# Substitutions in an antibody Fv against a bacterial MmcQ/YjbR family DNA-binding protein

Target sequence: MTADEFRNLALELPGAEERSHMDHPDFRVGGKIFATLGPGEEWGMVKLTPDQQATFVEAEPEAFEPVKGGWGLKGATRVNLDTAREPGVVRALDAAWRNTAPKSLIQKYDRR

Starting Fv, with VH and VL each numbered sequentially: VH: QVQLQQSGPELVKPGASVKISCKASGYTFTTRLVSWVKQRPGEGPEWIGRIYPGDGKTSSTGKFKDKATLTADKSSNTAYIHLSSLTSEDSAVYFCARESKSDTLDYWGQGTTLTVSS VL: DIQMTQSPASLSASVGEAVTITCRLSENVRIYLAWYQQKQGKSPQLLVYRASKLAEGVPSRFSGSGSGTQFSLKINSLQPEDFGTYYCQHYLKYPLTFGGGTKLEIK

A model of the two together, with the target as the first chain:
């Protein structure tokens, strides 16, 4: 998928806003980052838990991999935009958003 | 022009192994996932697993983890499924199918009939 | 695994009639549902993707609808070439799973 497709999917989530941090886009809910586009917009990142990360990497190892270093150990997961498929990215962004969003916003979204 | 050509029917004894081929043409083989699907007579299709030929990485269901091994040969544009320790439960038609840019199984091989006869 | 229930399991109809096949799922798959047609002795053929989009070359008498956990395939003005078995299939996540099928027989 393209960087613009990834951006659009992230911004469809309730309360999602695009900001810039260190010269690349980030996506926030409640002021906290749940996803980013990497330098040059060649890859994405989603903030998953370690258990969620393991599930995505096992299912789609060509599309998802841990970020290198301590952030990856905490669940930060790189998205290869060339190989990532829309349903997988939608699920990953939803999970990252749910890990980050205020509980009241999640409850309002789930009642819809 | 996309075509997936599978190897011919197999008749094998219980306990044997078989390797079914799926030769791709009409697209860049390394850029699309290839899925494998089992269909027993009178039953719906059952997804086995898939391979990304670009890097050889695979993912499969737990049911088939010890039954099926997926490989790809980039030089011949051919995907393979290796089925081991065959039983009558493995008698089925096996399909390869390509994943589209819309993430569906848009092109299918003609199927390979496997008969495991005691 | 996402469980998929198709209904009816079999259906007989005359040429020119309209038929509807339904698919219910155990989990919300958003719009990531496809429909396939399978003729006896042949491989499945994609008819519909993203719940409602027709695959290339599929006649406009086919239409898909639904989202989430409930989906339908409608065939208007049934033709002799439409008989066979129809499968719904989700592709939200792995494993991909298929419905049990609906066998459509022409009266």
């Amino acid at each position: 998928m393209t960087a613009d497709e990834f951006r659009n999917l992230a911004l469809e989530l309730p309360g999602a806003e695009e900001r810039s941090h260190m010269d690349h886009p980030d996506f926030r809910v409640g002021g906290k980052i749940f996803a980013t586009l990497g330098p040059g917009e060649e890859w994405g990142m989603v903030k998953l838990t370690p258990d969620q990360q393991a599930t995505f990497v096992e299912a789609e190892p060509e599309a998802f991999e841990p970020v290198k270093g301590g952030w990856g150990l905490k669940g930060a997961t790189r998205v290869n935009l060339d190989t990532a498929r829309e349903p997988g990215v939608v699920r990953a962004l939803d999970a990252a958003w749910r890990n980050t969003a205020p509980k009241s916003l999640i409850q309002k979204y789930d009642r819809r | 022009q996309v075509q997936l050509q599978q190897s011919g029917p197999e008749l094998v004894k219980p306990g044997a192994s078989v390797k079914i081929s799926c030769k791709a043409s009409g697209y860049t083989f390394t850029t699309r996932l290839v899925s494998w699907v089992k269909q027993r007579p009178g039953e719906g299709p059952e997804w086995i697993g898939r391979i990304y030929p670009g890097d050889g990485k695979t993912s499969s269901t737990g049911k088939f983890k010890d039954k099926a091994t997926l490989t790809a040969d980039k030089s011949s544009n051919t995907a393979y499924i290796h089925l081991s320790s065959l039983t009558s439960e493995d008698s089925a038609v096996y399909f390869c199918a390509r994943e589209s840019k819309s993430d569906t199984l848009d092109y299918w091989g003609q199927g390979t009939t496997l008969t495991v006869s005691s | 695994d996402i469980q998929m229930t198709q209904s009816p399991a079999s259906l007989s109809a005359s040429v020119g009639e309209a038929v509807t096949i339904t698919c219910r799922l155990s989990e919300n798959v958003r719009i990531y549902l496809a429909w396939y047609q399978q003729k006896q002795g042949k491989s499945p053929q994609l008819l519909v993707y993203r719940a409602s989009k027709l695959a290339e070359g599929v006649p406009s008498r086919f239409s898909g609808s639904g989202s989430g956990t409930q989906f339908s395939l409608k065939i208007n003005s049934l033709q002799p070439e439409d008989f066979g078995t129809y499968y719904c299939q989700h592709y939200l996540k792995y494993p991909l799973t298929f419905g049990g099928g609906t066998k459509l027989e022409i009266k």

All structures and binding outcomes here are computed predictions, not measurements.

## Step 1: VH D103→E and VL R30→F

Q: What happens with a longer acid in CDR-H3 and an aromatic ring in CDR-L1?

A: The pair is predicted to weaken binding greatly, so the starting design remains the baseline, the best so far. VH E103 loses aspartate's salt bridge to target R85 and sits near target E86, where like charges probably repel. VL F30 gives up arginine's salt bridge to target D94 and its packing against V90.

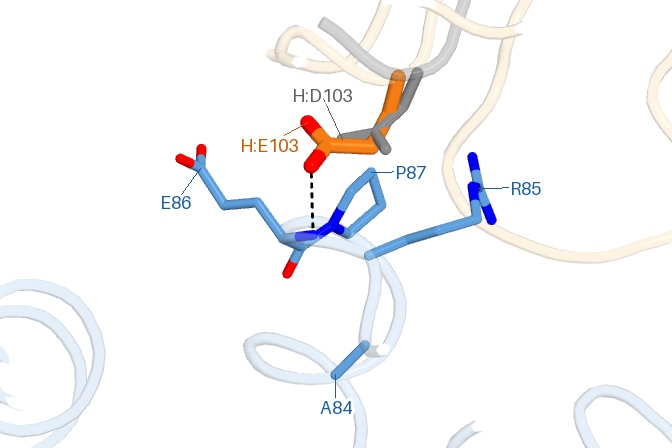
VH D103→E near target R85, E86 and P87, with the old side chain gray, the new one orange and target residues blue. These views use one predicted model apiece and draw its polar contacts as dashes; only those that persist from model to model count as bonds in the text.

## Step 2: VH Y52→H and VH K57→R

Q: How does CDR-H2 fare with a smaller ring and a different base?

A: These substitutions are predicted to be strongly deleterious and are dropped. VH Y52 rests against target E62 and T83, whereas histidine only grazes E62. VH R57 still touches target P61 but lacks lysine's hydrogen bond to its backbone. The Fv shifts, gaining contacts with target R91 and Y109 while VH R50 loses its bonds to target A59 and E62.

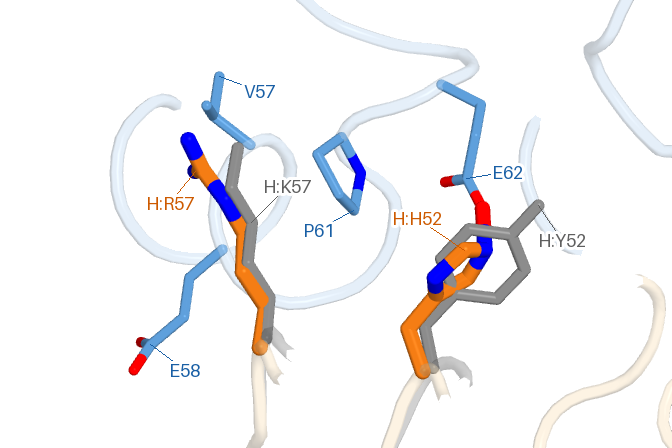
VH Y52→H and VH K57→R near target P61 and E62, with the old binder laid onto the new pose.

## Step 3: VH K57→S and VL Y32→I

Q: What follows from a serine in CDR-H2 and a branched aliphatic residue in CDR-L1?

A: Predicted binding weakens sharply, and the baseline stays. The variant cannot be placed reliably on the target, so its contacts are unknown. In the baseline, VL Y32 hydrogen-bonds to target E86 and lies against E86 and P87. Isoleucine cannot make that bond, and serine may be too short to reach target P61.

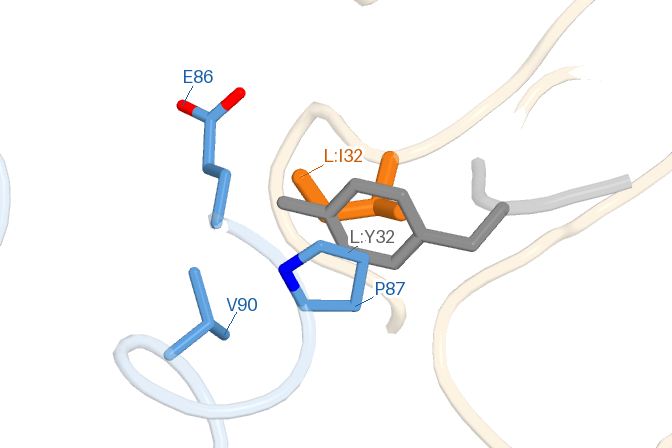
VL Y32→I beside target E86, P87 and V90.

## Step 4: VL Y91→D and VL Y94→N

Q: What if two CDR-L3 tyrosines become small polar residues?

A: The change is predicted to weaken binding and is discarded. VL D91 loses the ring's contact with target P87. VL N94 hydrogen-bonds to target R85 and the A59 backbone, but tyrosine's packing against A59, E60 and R85 is gone. Hydrogen bonds alone seem not to replace the lost aromatic surface.

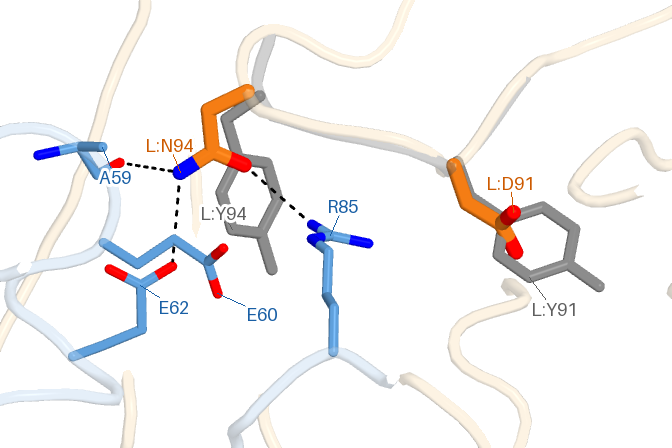
VL Y91→D and VL Y94→N near target A59, E60 and R85, with the old binder laid onto the new pose.

## Step 5: VH D103→Q and VL R50→N

Q: What is the effect of exchanging charges for amides in CDR-H3 and CDR-L2?

A: It is predicted to be strongly deleterious, so neither substitution is kept. VH Q103 retains only the contact with target P87, losing those with R85 and E86. VL N50 makes no lasting contact, whereas arginine forms a salt bridge with target E86. Two neighboring target charges lose partners at once, which may explain why the Fv shifts.

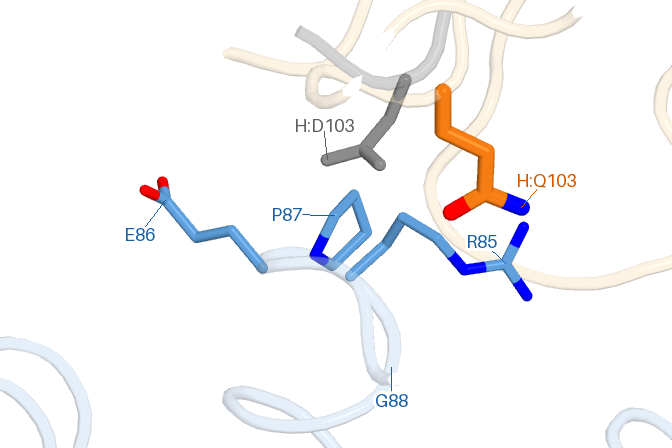
VH D103→Q beside target R85, E86, P87 and G88.

## Step 6: VH T58→Y and VH D103→N

Q: How do a tyrosine in CDR-H2 and an asparagine in CDR-H3 affect binding?

A: Together they are predicted to strengthen it, and both enter the baseline. VH position 58 only brushes target P61 with either side chain. VH N103, about the size of aspartate, stays against target R85 and P87 but loses the salt bridge and, in this model, the hydrogen bond to the E86 backbone. VL L92 also loses its backbone hydrogen bond to target R91. These contacts do not explain the gain.

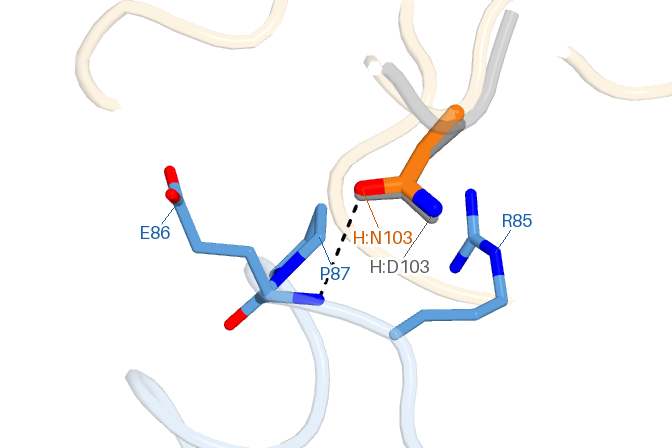
VH D103→N beside target R85, E86 and P87.

## Step 7: VH S59→D and VL R30→W

Q: What comes of an acid in CDR-H2 and a tryptophan in CDR-L1?

A: Binding is predicted to weaken greatly, and the baseline stands. No dependable model of the complex emerges. VH S59 donates a hydrogen bond to the target A59 backbone, which a charged aspartate side chain cannot do. Tryptophan likewise cannot reproduce the salt bridge from VL R30 to target D94. Either loss could contribute.

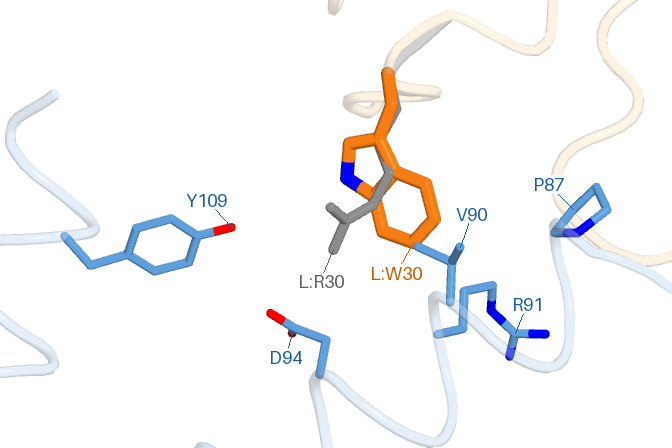
VL R30→W near target V90, R91 and D94, with the variant laid onto the earlier design's pose.

## Step 8: VH R50→K and VL K93→Q

Q: What happens when CDR-H2 swaps one base for another and CDR-L3 sheds a charge?

A: The pair is predicted to be beneficial and is carried forward. VH K50 preserves arginine's salt bridge to target E62 and hydrogen bond to the A59 backbone. VL Q93 stays against target R91 and adds a hydrogen bond to it. Removing a positive charge beside that arginine plausibly helps, although neither substitution is tested alone.

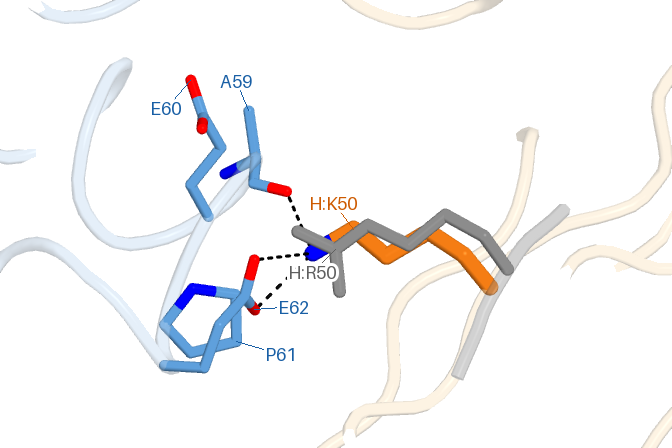
VH R50→K beside target A59, E60, P61 and E62.

## Step 9: VH K50→R and VH E99→L

Q: What if arginine returns to CDR-H2 while a CDR-H3 glutamate becomes leucine?

A: This is predicted to weaken binding severely and is not adopted. VH R50 makes the same bonds as lysine. VH L99, however, loses glutamate's salt bridge to target R85 and finds no stable partner, while VL Y91 and VL Y94 also lose interactions with that arginine. Since earlier baselines accommodate VH R50, the missing acid is the likelier main cause.

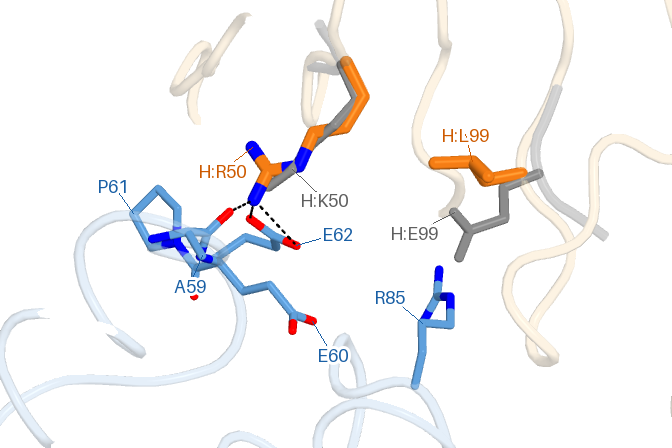
VH K50→R and VH E99→L near target A59, E62 and R85.

## Step 10: VH N103→F and VL L92→D

Q: How does the design respond to a ring in CDR-H3 and an acid in CDR-L3?

A: The combination is predicted to be deleterious, leaving the baseline unchanged. VH F103 lies across target R85, E86 and P87, trading a hydrogen bond with E86 for one from its own backbone to R85. VL D92 scarcely reaches target R91, which leucine packs against. VL R30 also loses its salt bridge to target D94 and approaches R91, possibly adding repulsion.

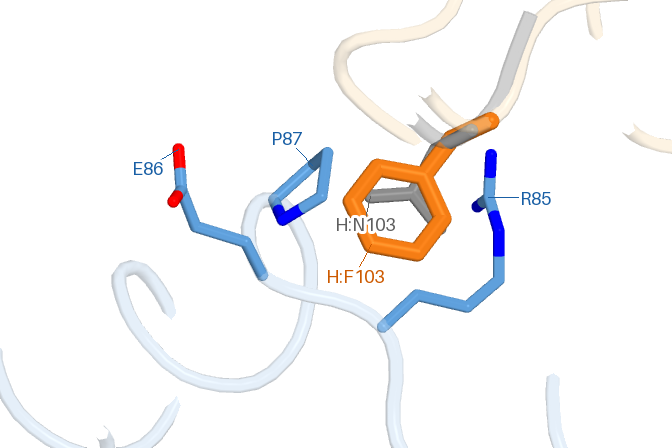
VH N103→F beside target R85, E86 and P87.

## Step 11: VH K57→V and VL R30→N

Q: What results when long basic residues in CDR-H2 and CDR-L1 become short and neutral?

A: Predicted binding is much weaker, so both are dropped. The variant's position on the target is uncertain. In the baseline, VH K57 touches target P61, while VL R30 reaches target V90 and D94. The shorter side chains may miss these partners, and losing two positive charges may reduce attraction to this largely acidic site.

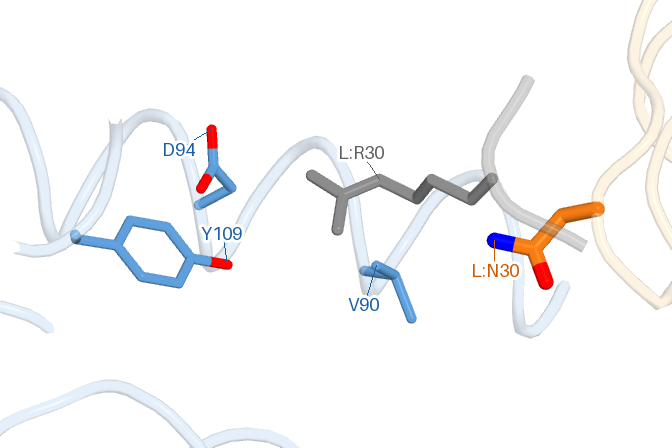
VL R30→N near target V90, D94 and Y109.

## Step 12: VH L33→M and VL Y32→G

Q: What do methionine in CDR-H1 and glycine in CDR-L1 do?

A: They are predicted to be strongly deleterious and are set aside. Without a reliable placement, only the old contacts offer clues. VH L33 rests on target E62, and VL Y32 engages target E86 and P87. Glycine removes both ring and hydroxyl, probably the larger disruption, though methionine may contribute.

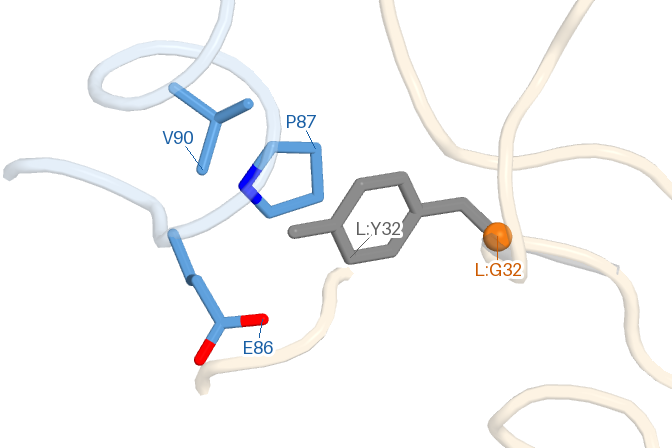
VL Y32→G near target E86, P87 and V90, with the variant laid onto the earlier design's pose.

## Step 13: VH Y58→T and VL L92→F

Q: What if threonine returns to CDR-H2 while a CDR-L3 leucine becomes aromatic?

A: The pair is predicted to strengthen binding and joins the baseline. VH T58, like tyrosine, only grazes target P61. VL F92 takes over leucine's contact with target R91, and an aromatic ring may suit arginine's flat, charged group better. Elsewhere, VH S59 gains a hydrogen bond to the target E58 backbone and packing against A59, while VL R30 leaves target V90. Neither substitution can be credited alone.

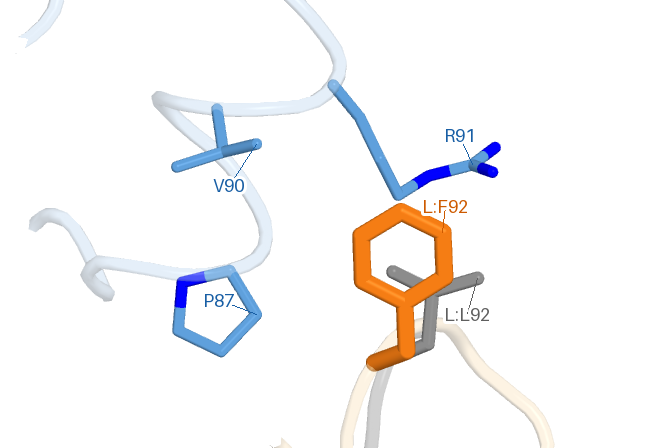
VL L92→F beside target P87, V90 and R91.

## Step 14: VH K57→Y and VL Y32→L

Q: What is the outcome when CDR-H2 gains a tyrosine and CDR-L1 trades one for leucine?

A: Binding is predicted to weaken greatly, and the baseline holds. The modelled complex is too uncertain to read. Leucine is hydrophobic but lacks the hydroxyl that VL Y32 offers target E86, and tyrosine may fit less easily than the flexible VH K57 beside target P61.

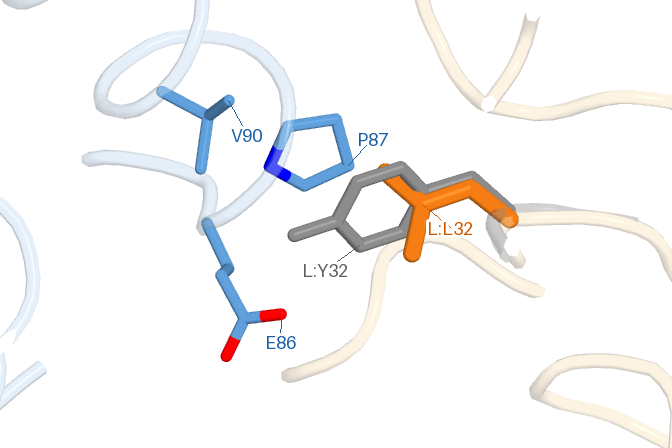
VL Y32→L near target E86, P87 and V90, with the variant laid onto the earlier design's pose.

## Step 15: VH K57→D and VL Y94→D

Q: How do aspartates fare in CDR-H2 and CDR-L3?

A: They are predicted to be strongly deleterious and are not retained. VH D57 still touches target P61, but reverses the charge near an acidic stretch. VL D94 forms a salt bridge with target R85 at the cost of tyrosine's packing against A59, E60 and R85. VH K50 also ends up near the like-charged target R85. The new salt bridge apparently cannot offset these changes.

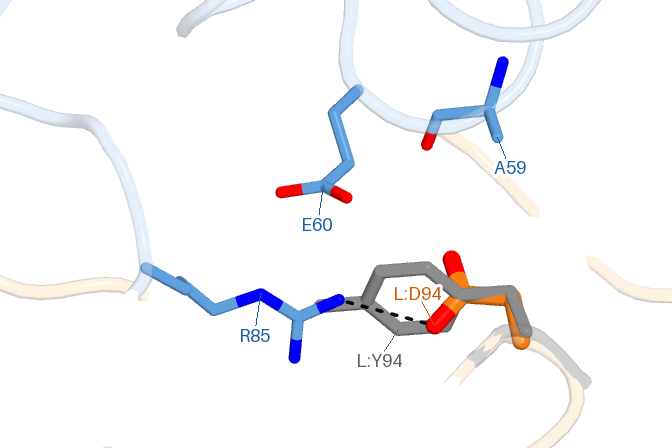
VL Y94→D beside target A59, E60 and R85.

## Step 16: VH N103→D and VL Q93→E

Q: What happens when amides in CDR-H3 and CDR-L3 become their matching acids?

A: The change is predicted to be roughly neutral, so the baseline stays. VH D103 keeps asparagine's contacts and adds a salt bridge and a backbone hydrogen bond to target R85. VL E93 lies against target R91 as glutamine does, without forming a salt bridge. The cost of stripping water from the new charges may cancel any gain.

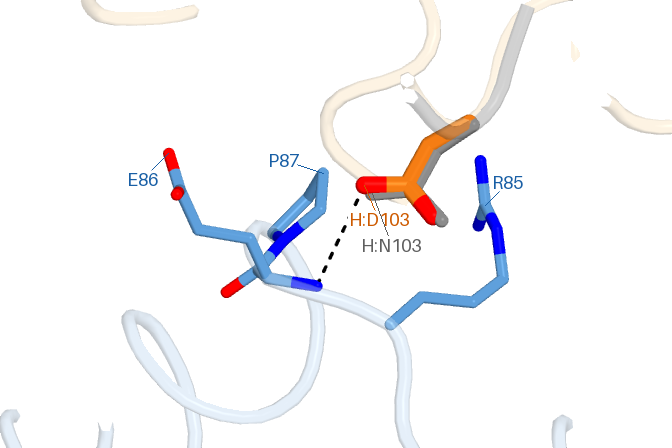
VH N103→D beside target R85, E86 and P87.

## Step 17: VH Y52→Q and VH N103→L

Q: What follows from glutamine in CDR-H2 and leucine in CDR-H3?

A: Together they are predicted to weaken binding sharply, and both are discarded. VH Q52 keeps tyrosine's contact with target E62 but loses T83. VH L103 covers target R85, E86 and P87 and bonds to R85 through its backbone, but loses the hydrogen bond to E86. VL Y91 also slips off target P87, and VH L33 off target R85, suggesting a poorer overall fit.

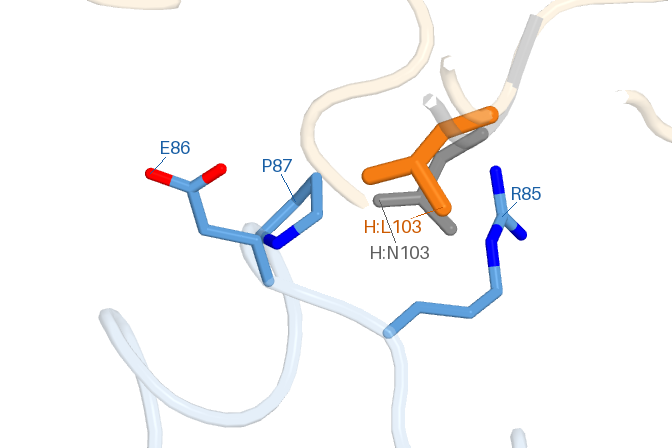
VH N103→L beside target R85, E86 and P87.

## Step 18: VH D55→V and VH N103→D

Q: What if CDR-H2 loses an aspartate while CDR-H3 regains one?

A: Predicted binding is about the same, and the baseline is kept. VH D55 only skims target E62, so valine's lack of contact probably costs little. VH D103 again forms a salt bridge with target R85, and VH K57 gains a hydrogen bond to the target P61 backbone. The contacts do not explain why these extra bonds bring no net gain.

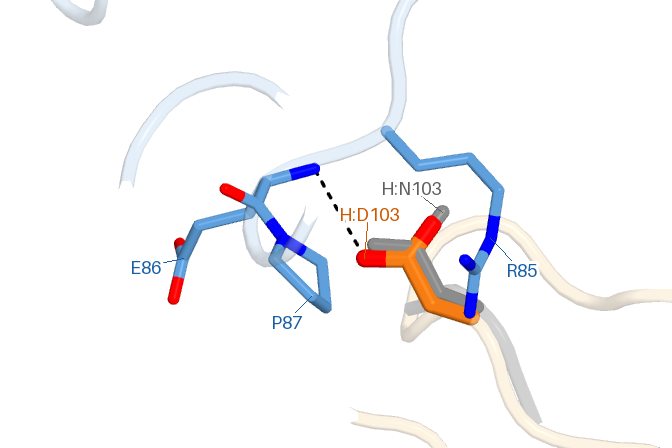
VH N103→D near target R85, E86 and P87.

## VH R50→K, VH D103→N, VL L92→F and VL K93→Q together

The best design comes from step 13. With these four substitutions, it is predicted to bind far more strongly than the starting Fv, and its interface is modelled with confidence.

Final Fv: VH: QVQLQQSGPELVKPGASVKISCKASGYTFTTRLVSWVKQRPGEGPEWIGKIYPGDGKTSSTGKFKDKATLTADKSSNTAYIHLSSLTSEDSAVYFCARESKSNTLDYWGQGTTLTVSS VL: DIQMTQSPASLSASVGEAVTITCRLSENVRIYLAWYQQKQGKSPQLLVYRASKLAEGVPSRFSGSGSGTQFSLKINSLQPEDFGTYYCQHYFQYPLTFGGGTKLEIK

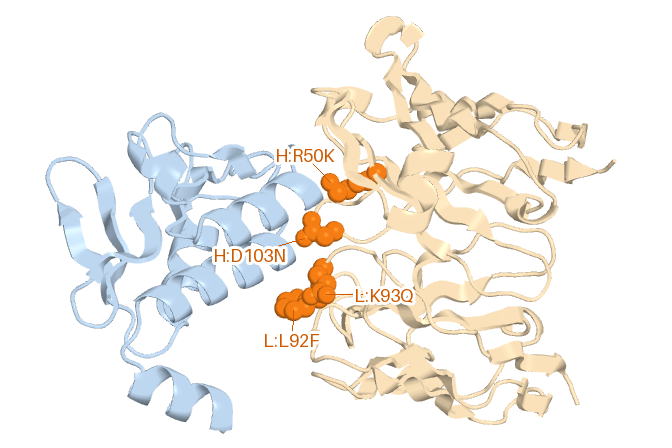
The whole final complex, with the target pale blue, the binder pale orange and side chains that differ from the start as orange spheres.

## What this target wants from a binder

The predictions favor a binder that surrounds target R85, E86 and P87 with complementary charges and rings: an acid at VH 99, a base at VL 50, and tyrosines at VL 32, 91 and 94. At VH 103 they favor a short polar residue, with asparagine and aspartate appearing comparable.

Along target E58 to E62, the favored set is a base at VH 50, tyrosine at VH 52, lysine at VH 57 and serine at VH 59. Beside target R91, it is phenylalanine at VL 92 and glutamine or perhaps glutamate at VL 93. Arginine also seems worth keeping at VL 30: it is not among the final design's main contacts, but every variant replacing it is predicted to bind more weakly.

The predictions disfavor shrinking the interface tyrosines, enlarging VH 103, removing the charges at VH 99 or VL 50, and trading broad packing for one salt bridge. Because every step pairs two substitutions, each single-position preference remains an inference.